# Reading a nanobody interface on a bacterial SCP2 domain

The surface this nanobody covers is a mostly helical patch on a bacterial SCP2 sterol-binding domain-containing protein. It is rich in methionines and other nonpolar side chains, with a few polar and charged residues alongside. Structures and outcomes here are computed rather than measured, so every statement about binding is a prediction from a modeled interface.

Target sequence: MSTPKDIFETRIANKTANADLQKKINAVFRFDLSGPQGGTWIVDFKPGTAGVRQAPEQAQCTVGLTDTDFLAMLDGQMDPTRAFMSGKIKVTGEMMLAMKLGQLFQ

Starting nanobody: QVQLVESGGGLVQAEGSLRLSCLVSGDVFIYANVGWYRQAPGKQREFVARIGLFGVIKYADSVRGRFTISKDNSKKTLYLQMGSLQPEDTAVYYCRLEFYDVYWGQGTQVTVSS

The two are predicted to dock like this:
Amino acid sequence: MSTPKDIFETRIANKTANADLQKKINAVFRFDLSGPQGGTWIVDFKPGTAGVRQAPEQAQCTVGLTDTDFLAMLDGQMDPTRAFMSGKIKVTGEMMLAMKLGQLFQ
Amino acid sequence: QVQLVESGGGLVQAEGSLRLSCLVSGDVFIYANVGWYRQAPGKQREFVARIGLFGVIKYADSVRGRFTISKDNSKKTLYLQMGSLQPEDTAVYYCRLEFYDVYWGQGTQVTVSS
Repeated sequence: MSTPKDIFETRIANKTANADLQKKINAVFRFDLSGPQGGTWIVDFKPGTAGVRQAPEQAQCTVGLTDTDFLAMLDGQMDPTRAFMSGKIKVTGEMMLAMKLGQLFQ
Repeated sequence: QVQLVESGGGLVQAEGSLRLSCLVSGDVFIYANVGWYRQAPGKQREFVARIGLFGVIKYADSVRGRFTISKDNSKKTLYLQMGSLQPEDTAVYYCRLEFYDVYWGQGTQVTVSS
């Protein structure tokens, strides 16, 4: 099973390089993952600066969850809405931007 | 109190298209699982499609590729674009919102003639 680091540095990084996704999303996200395989990743979909960075930068929308919950959500084992309702996911900043993250979870 | 109002149902011939709308009276719309269920006469209500947080979408296998769910958060409106309609799609279509509690609309009739 892939780690969060592997996923950010391969699958998600590849998505940030996609010009159509950059235009559709055009925003910067921060993922704060807790747990043994956690960390802070910036997922940048802005044209000109797009990419993935492991850094504690400010972002327009911040998503917080455990490393294991992140993996479960990517595998389709966890519904994001229900996880949010149960307090497993915290979303702060521009909440409307969170609706664009579905491209990352397919 | 959350209220859901469906519209756009009607009579359509097979292979035709319809677009259903569901207007939602609350900001919870943005975060909730919102979706469509349908119930044909004599059958149990069944899942059709939903869209939730992060824009994650699910479809029933029977409608995948033919139906498209979407929403407009600024208008608090959920849509279902139904294409390639068949008589088996005939049902009352219900809008459903889930965010801690579950809310249902009153339904809109879709009738597909051969």

Residues are numbered sequentially along each chain, not by an antibody numbering scheme. Every substitution is in the nanobody, and each mutant is compared with the parent sequence, meaning the best design up to that point.

## Leu53Phe

Leu53Phe, in CDR2, is predicted to bind much more tightly. Leucine rests against the target's Pro80, Thr81 and Phe84. Phenylalanine keeps the backbone hydrogen bond to Thr81 and the Phe84 contact, and reaches target Met96, Ala98 and Met99. The binder's neighboring Phe54 also picks up Thr81 and Phe84 while losing Met73. The larger ring probably fills this nonpolar surface better. Phe53 joins the parent sequence.

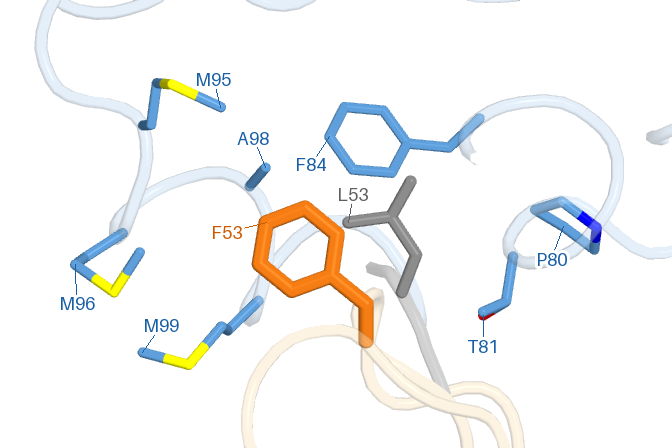
Leu53Phe, with the old side chain in gray, the new one in orange, and target residues including Thr81, Phe84, Met96, Ala98 and Met99 in blue. In every panel, a dashed line is a polar contact in that particular model; some don't hold up in repeat predictions, and the text doesn't count them.

## Asn33Glu

Asn33Glu, in CDR1, is strongly disfavored by the calculation. Asparagine hydrogen bonds to the target's Asp79 and Thr81, whereas the mutant has no reliably modeled binding mode. A likely reason is that glutamate replaces a hydrogen-bond donor with a negative charge beside the already negative Asp79. Asn33 stays.

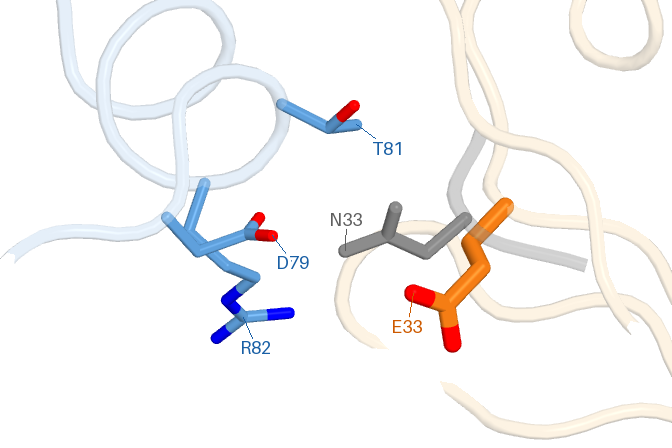
Asn33Glu beside target Asp79, Thr81 and Arg82.

## Phe54Leu

With Phe54Leu, in CDR2, predicted affinity is far lower. The ring lies among the target's Pro80, Thr81, Phe84, Ile89, Val91, Ala98 and Leu101. Leucine keeps only the last two, adds Phe105 and preserves the main-chain hydrogen bond with target Gly102. Being hydrophobic is apparently not enough: the pocket seems to need the ring's reach and breadth, and Phe54 is retained.

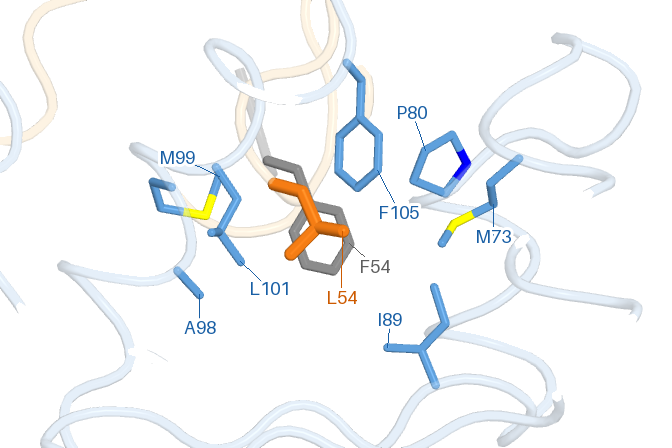
Phe54Leu among target residues including Pro80, Ile89, Ala98, Leu101 and Phe105.

## Phe53Gly

Phe53Gly is far inferior by the score. It removes the ring that covers target Phe84, Met96, Ala98 and Met99, and the resulting complex cannot be placed with confidence. Lost nonpolar packing and a more flexible CDR2 could both contribute. The parent sequence is unchanged.

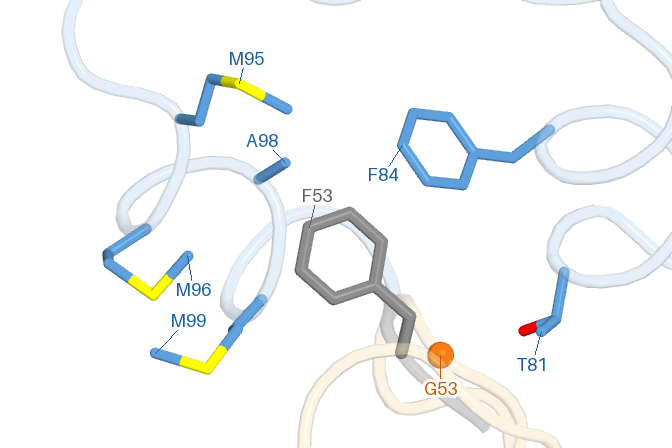
Phe53Gly laid onto the parent's pose, near target Thr81, Phe84, Met96, Ala98 and Met99.

## Phe99Gly

Phe99Gly, in CDR3, is favored by the calculation. The phenylalanine leans on target Met85, which glycine only grazes. Two hydrogen bonds also disappear, from binder Asn33 to target Thr81 and from binder Tyr100 to the Met85 backbone.

In exchange, the binder's Tyr31 gains contact with target Phe84, and its Arg96 no longer sits close to the like-charged target Arg82. Removing the ring may let the loops settle with less repulsion, though the contacts do not establish the cause. Gly99 is carried forward with Phe53.

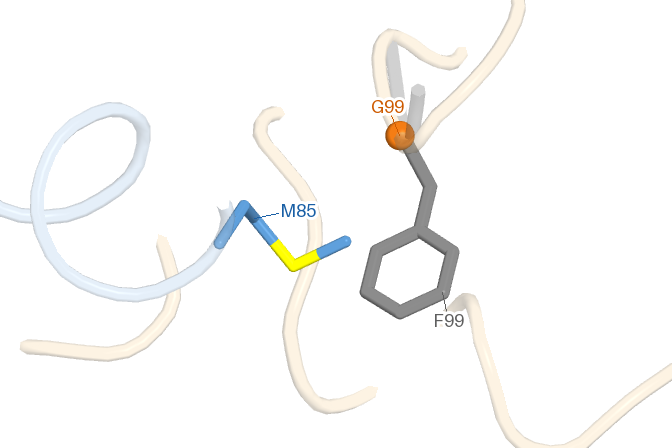
Phe99Gly next to target Met85.

## Tyr31Glu

Tyr31Glu, in CDR1, is predicted to be highly deleterious. Tyrosine lies against the target's Phe84, and with glutamate the model finds no convincing arrangement. A carboxylate is costly to strip of water, and this nonpolar patch probably offers nothing in return. The substitution is dropped.

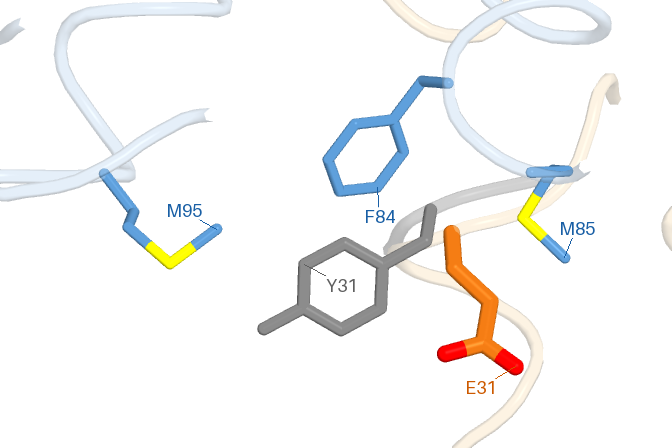
Tyr31Glu laid onto the parent's pose, near target Phe84, Met85 and Met95.

## Ala32Asp

The CDR1 mutant Ala32Asp is predicted to bind far more weakly. Alanine only brushes target Thr81 and Met85, yet aspartate leaves the binding geometry uncertain. Added bulk, charge or a disturbed loop could each be responsible. Ala32 remains.

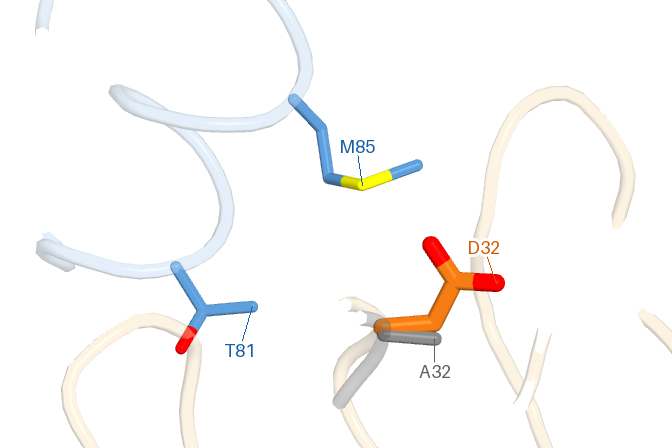
Ala32Asp laid onto the parent's pose, beside target Thr81 and Met85.

## Gly52Ser

Predicted affinity is much lower for Gly52Ser, in CDR2. Glycine makes only marginal contact with target Thr81, and the serine mutant yields no trustworthy pose. There may be no room for a side chain, or the loop presenting the binder's Phe53 and Phe54 may need glycine's backbone freedom. Gly52 is kept.

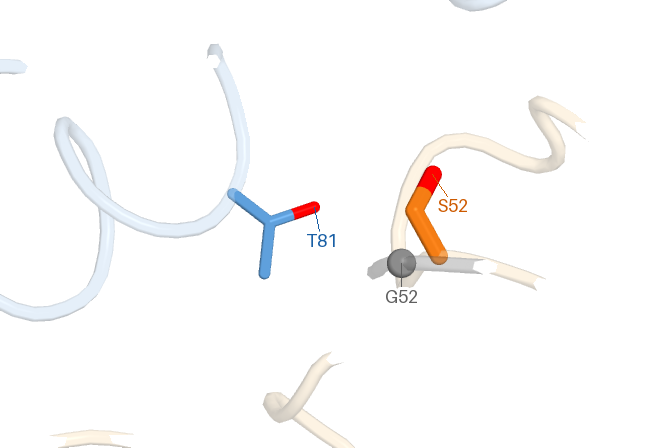
Gly52Ser beside target Thr81.

## Gly55Ser

Gly55Ser, also in CDR2, is predicted to be neutral. Glycine skims the target's Met99, Gly102 and Gln106, while serine forms a hydrogen bond to the Met99 backbone. That bond may merely replace one with water, which would leave little net gain. The parent sequence keeps Gly55.

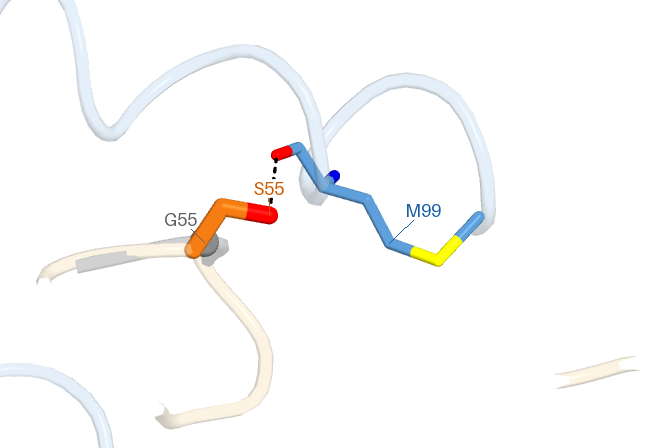
Gly55Ser beside target Met99.

## Tyr100Ser

Tyr100Ser, in CDR3, is about level with the parent by the score. Tyrosine sits against target Met85, while serine scarcely reaches it, so this contact seems to contribute little. Serine is not adopted.

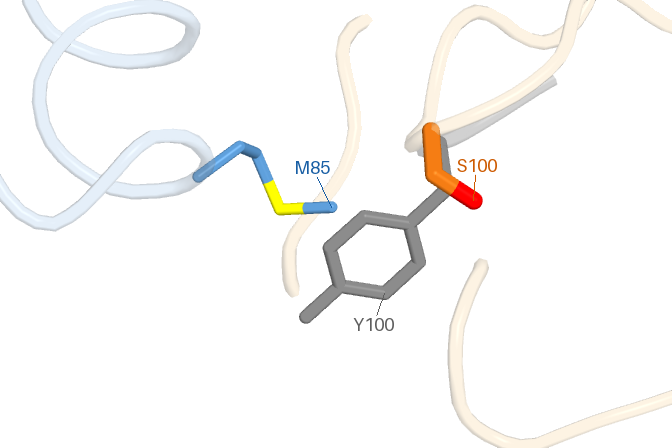
Tyr100Ser next to target Met85.

## Phe53Tyr

Phe53Tyr leaves predicted affinity essentially unchanged. In the current parent, Phe53 contacts target Phe84 and Ala98 and makes its backbone hydrogen bond to Thr81. Tyrosine preserves all of this and adds a hydrogen bond to the backbone of target Met95. The shared ring appears to do the work, and Phe53 stays.

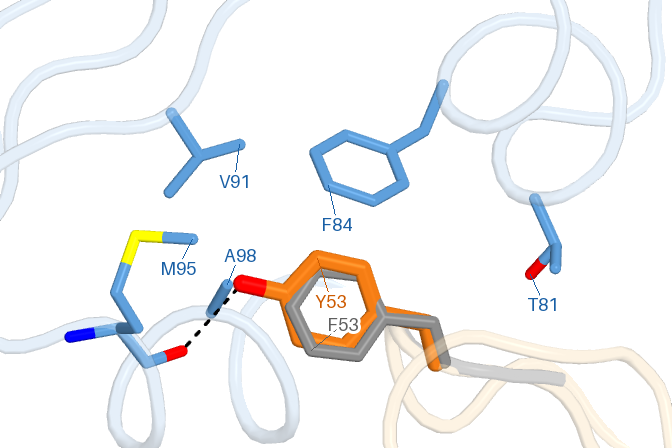
Phe53Tyr among target Thr81, Phe84, Val91, Met95 and Ala98.

## Ala32Val

The calculation strongly disfavors Ala32Val. Alanine's light contact with target Thr81 and Met85 gives way to a complex with no dependable pose. Since uncharged valine fares poorly just as aspartate does, limited space or loop shape is a better explanation than charge alone. The parent sequence keeps alanine.

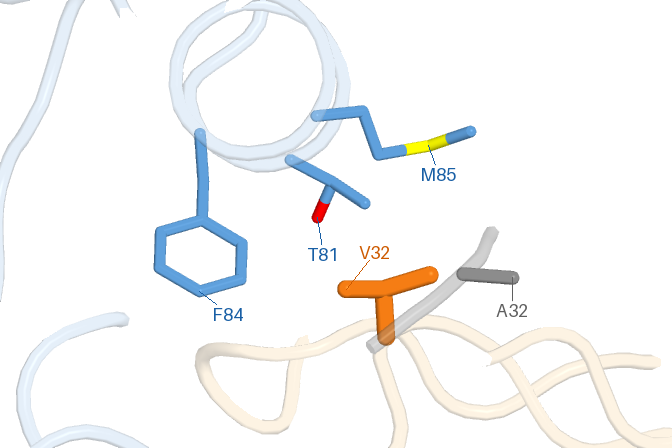
Ala32Val near target Thr81, Phe84 and Met85.

## Glu98Val

Glu98Val, in CDR3, is predicted to be severely deleterious. Glutamate forms a salt bridge with the target's Arg82, which valine cannot make, and the mutant's placement is unresolved. The charge pair is probably important, particularly because the binder's own positive Arg50 lies near Arg82. Glu98 is retained.

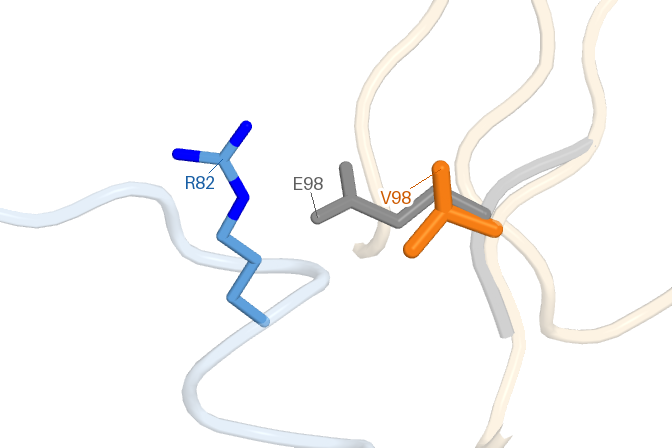
Glu98Val laid onto the parent's pose, beside target Arg82.

## Tyr31Ile

Tyr31Ile is predicted to bind about as tightly as the parent. Isoleucine maintains the contact with target Phe84 and adds Met85, while the binder's Ile30 loses target Met96. Taken with the glutamate result, this suggests that the position needs nonpolar surface but not necessarily a ring. Tyr31 stays in place.

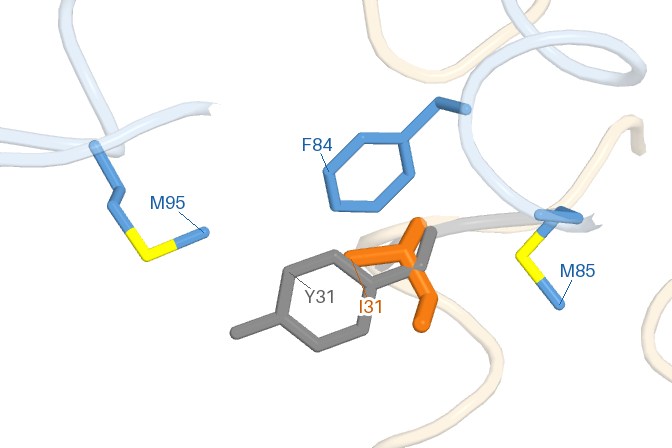
Tyr31Ile near target Phe84, Met85 and Met95.

## Tyr100His

The calculation is indifferent to Tyr100His. Histidine rests on target Met85 as tyrosine does. With serine also tolerated, this looks like a peripheral position, and the parent sequence is left as it is.

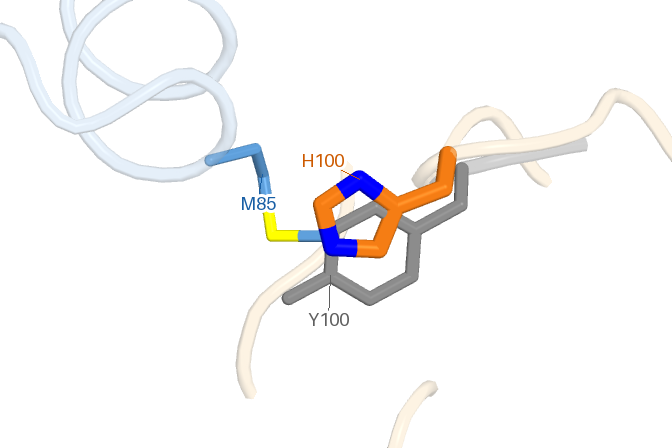
Tyr100His next to target Met85.

## Phe53Gly with Gly99 present

In the parent carrying Gly99, Phe53Gly is predicted to bind much more weakly. The backbone hydrogen bond to target Thr81 survives, but packing against Phe84 and Ala98 is gone. The binder's Phe54 also loses target Ile89, Val91 and Phe105, and binder Arg96 again approaches target Arg82. The ring at 53 thus seems to help seat its neighbor as well as making its own contacts. Phe53 is kept.

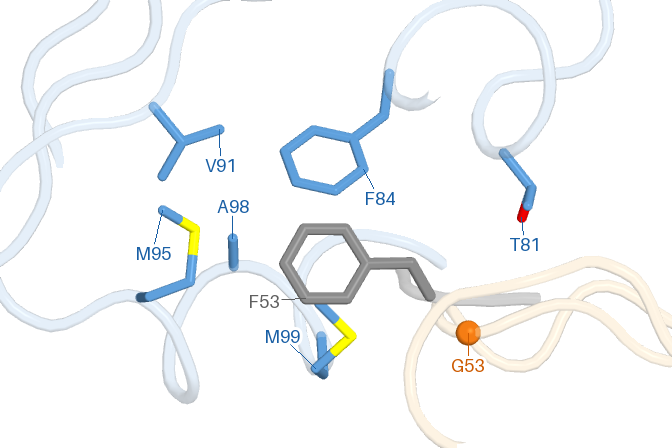
Phe53Gly among target Thr81, Phe84, Val91, Met95, Ala98 and Met99.

## The resulting design

The best design overall is Leu53Phe + Phe99Gly. It is far superior to the starting nanobody by the score, and its interface is modeled with confidence.

Final nanobody: QVQLVESGGGLVQAEGSLRLSCLVSGDVFIYANVGWYRQAPGKQREFVARIGFFGVIKYADSVRGRFTISKDNSKKTLYLQMGSLQPEDTAVYYCRLEGYDVYWGQGTQVTVSS

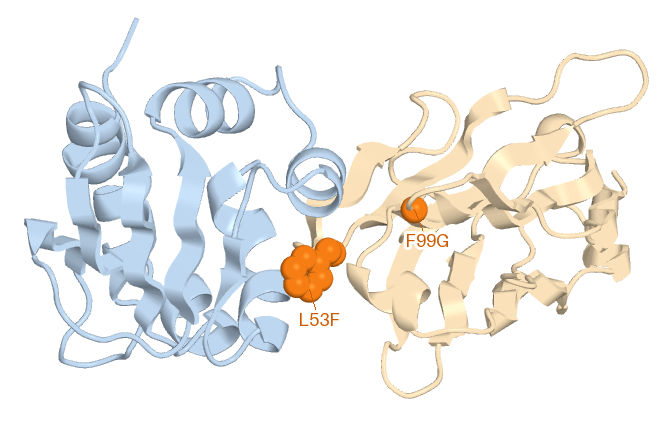
The whole final complex, with the target in pale blue, the binder in pale orange and the side chains that differ from the start as orange spheres.

## What this target wants from a binder

The predictions favor two adjacent aromatic residues in CDR2. Binder Phe54 fills the pocket lined by target Pro80, Phe84, Ile89, Val91, Ala98, Leu101 and Phe105, where leucine falls well short. At 53, phenylalanine or tyrosine covers target Phe84 and Ala98. Their backbones hydrogen bond to target Gly102 and Thr81, respectively. Binder position 31 supports this core with tyrosine or isoleucine.

At the polar edge, the calculations favor keeping binder Asn33 against target Asp79 and binder Glu98 against target Arg82. The binder's Arg50 also pairs with Asp79, though no mutant tests it.

Small residues are preferred at binder positions 32 (alanine), 52 (glycine) and 99 (glycine over phenylalanine), while 55 and 100 tolerate the substitutions tried without predicted gain. The changes to avoid, by these predictions, are glutamate at 31 or 33, extra bulk at 32 or 52, loss of either CDR2 ring, and removal of the charge at 98.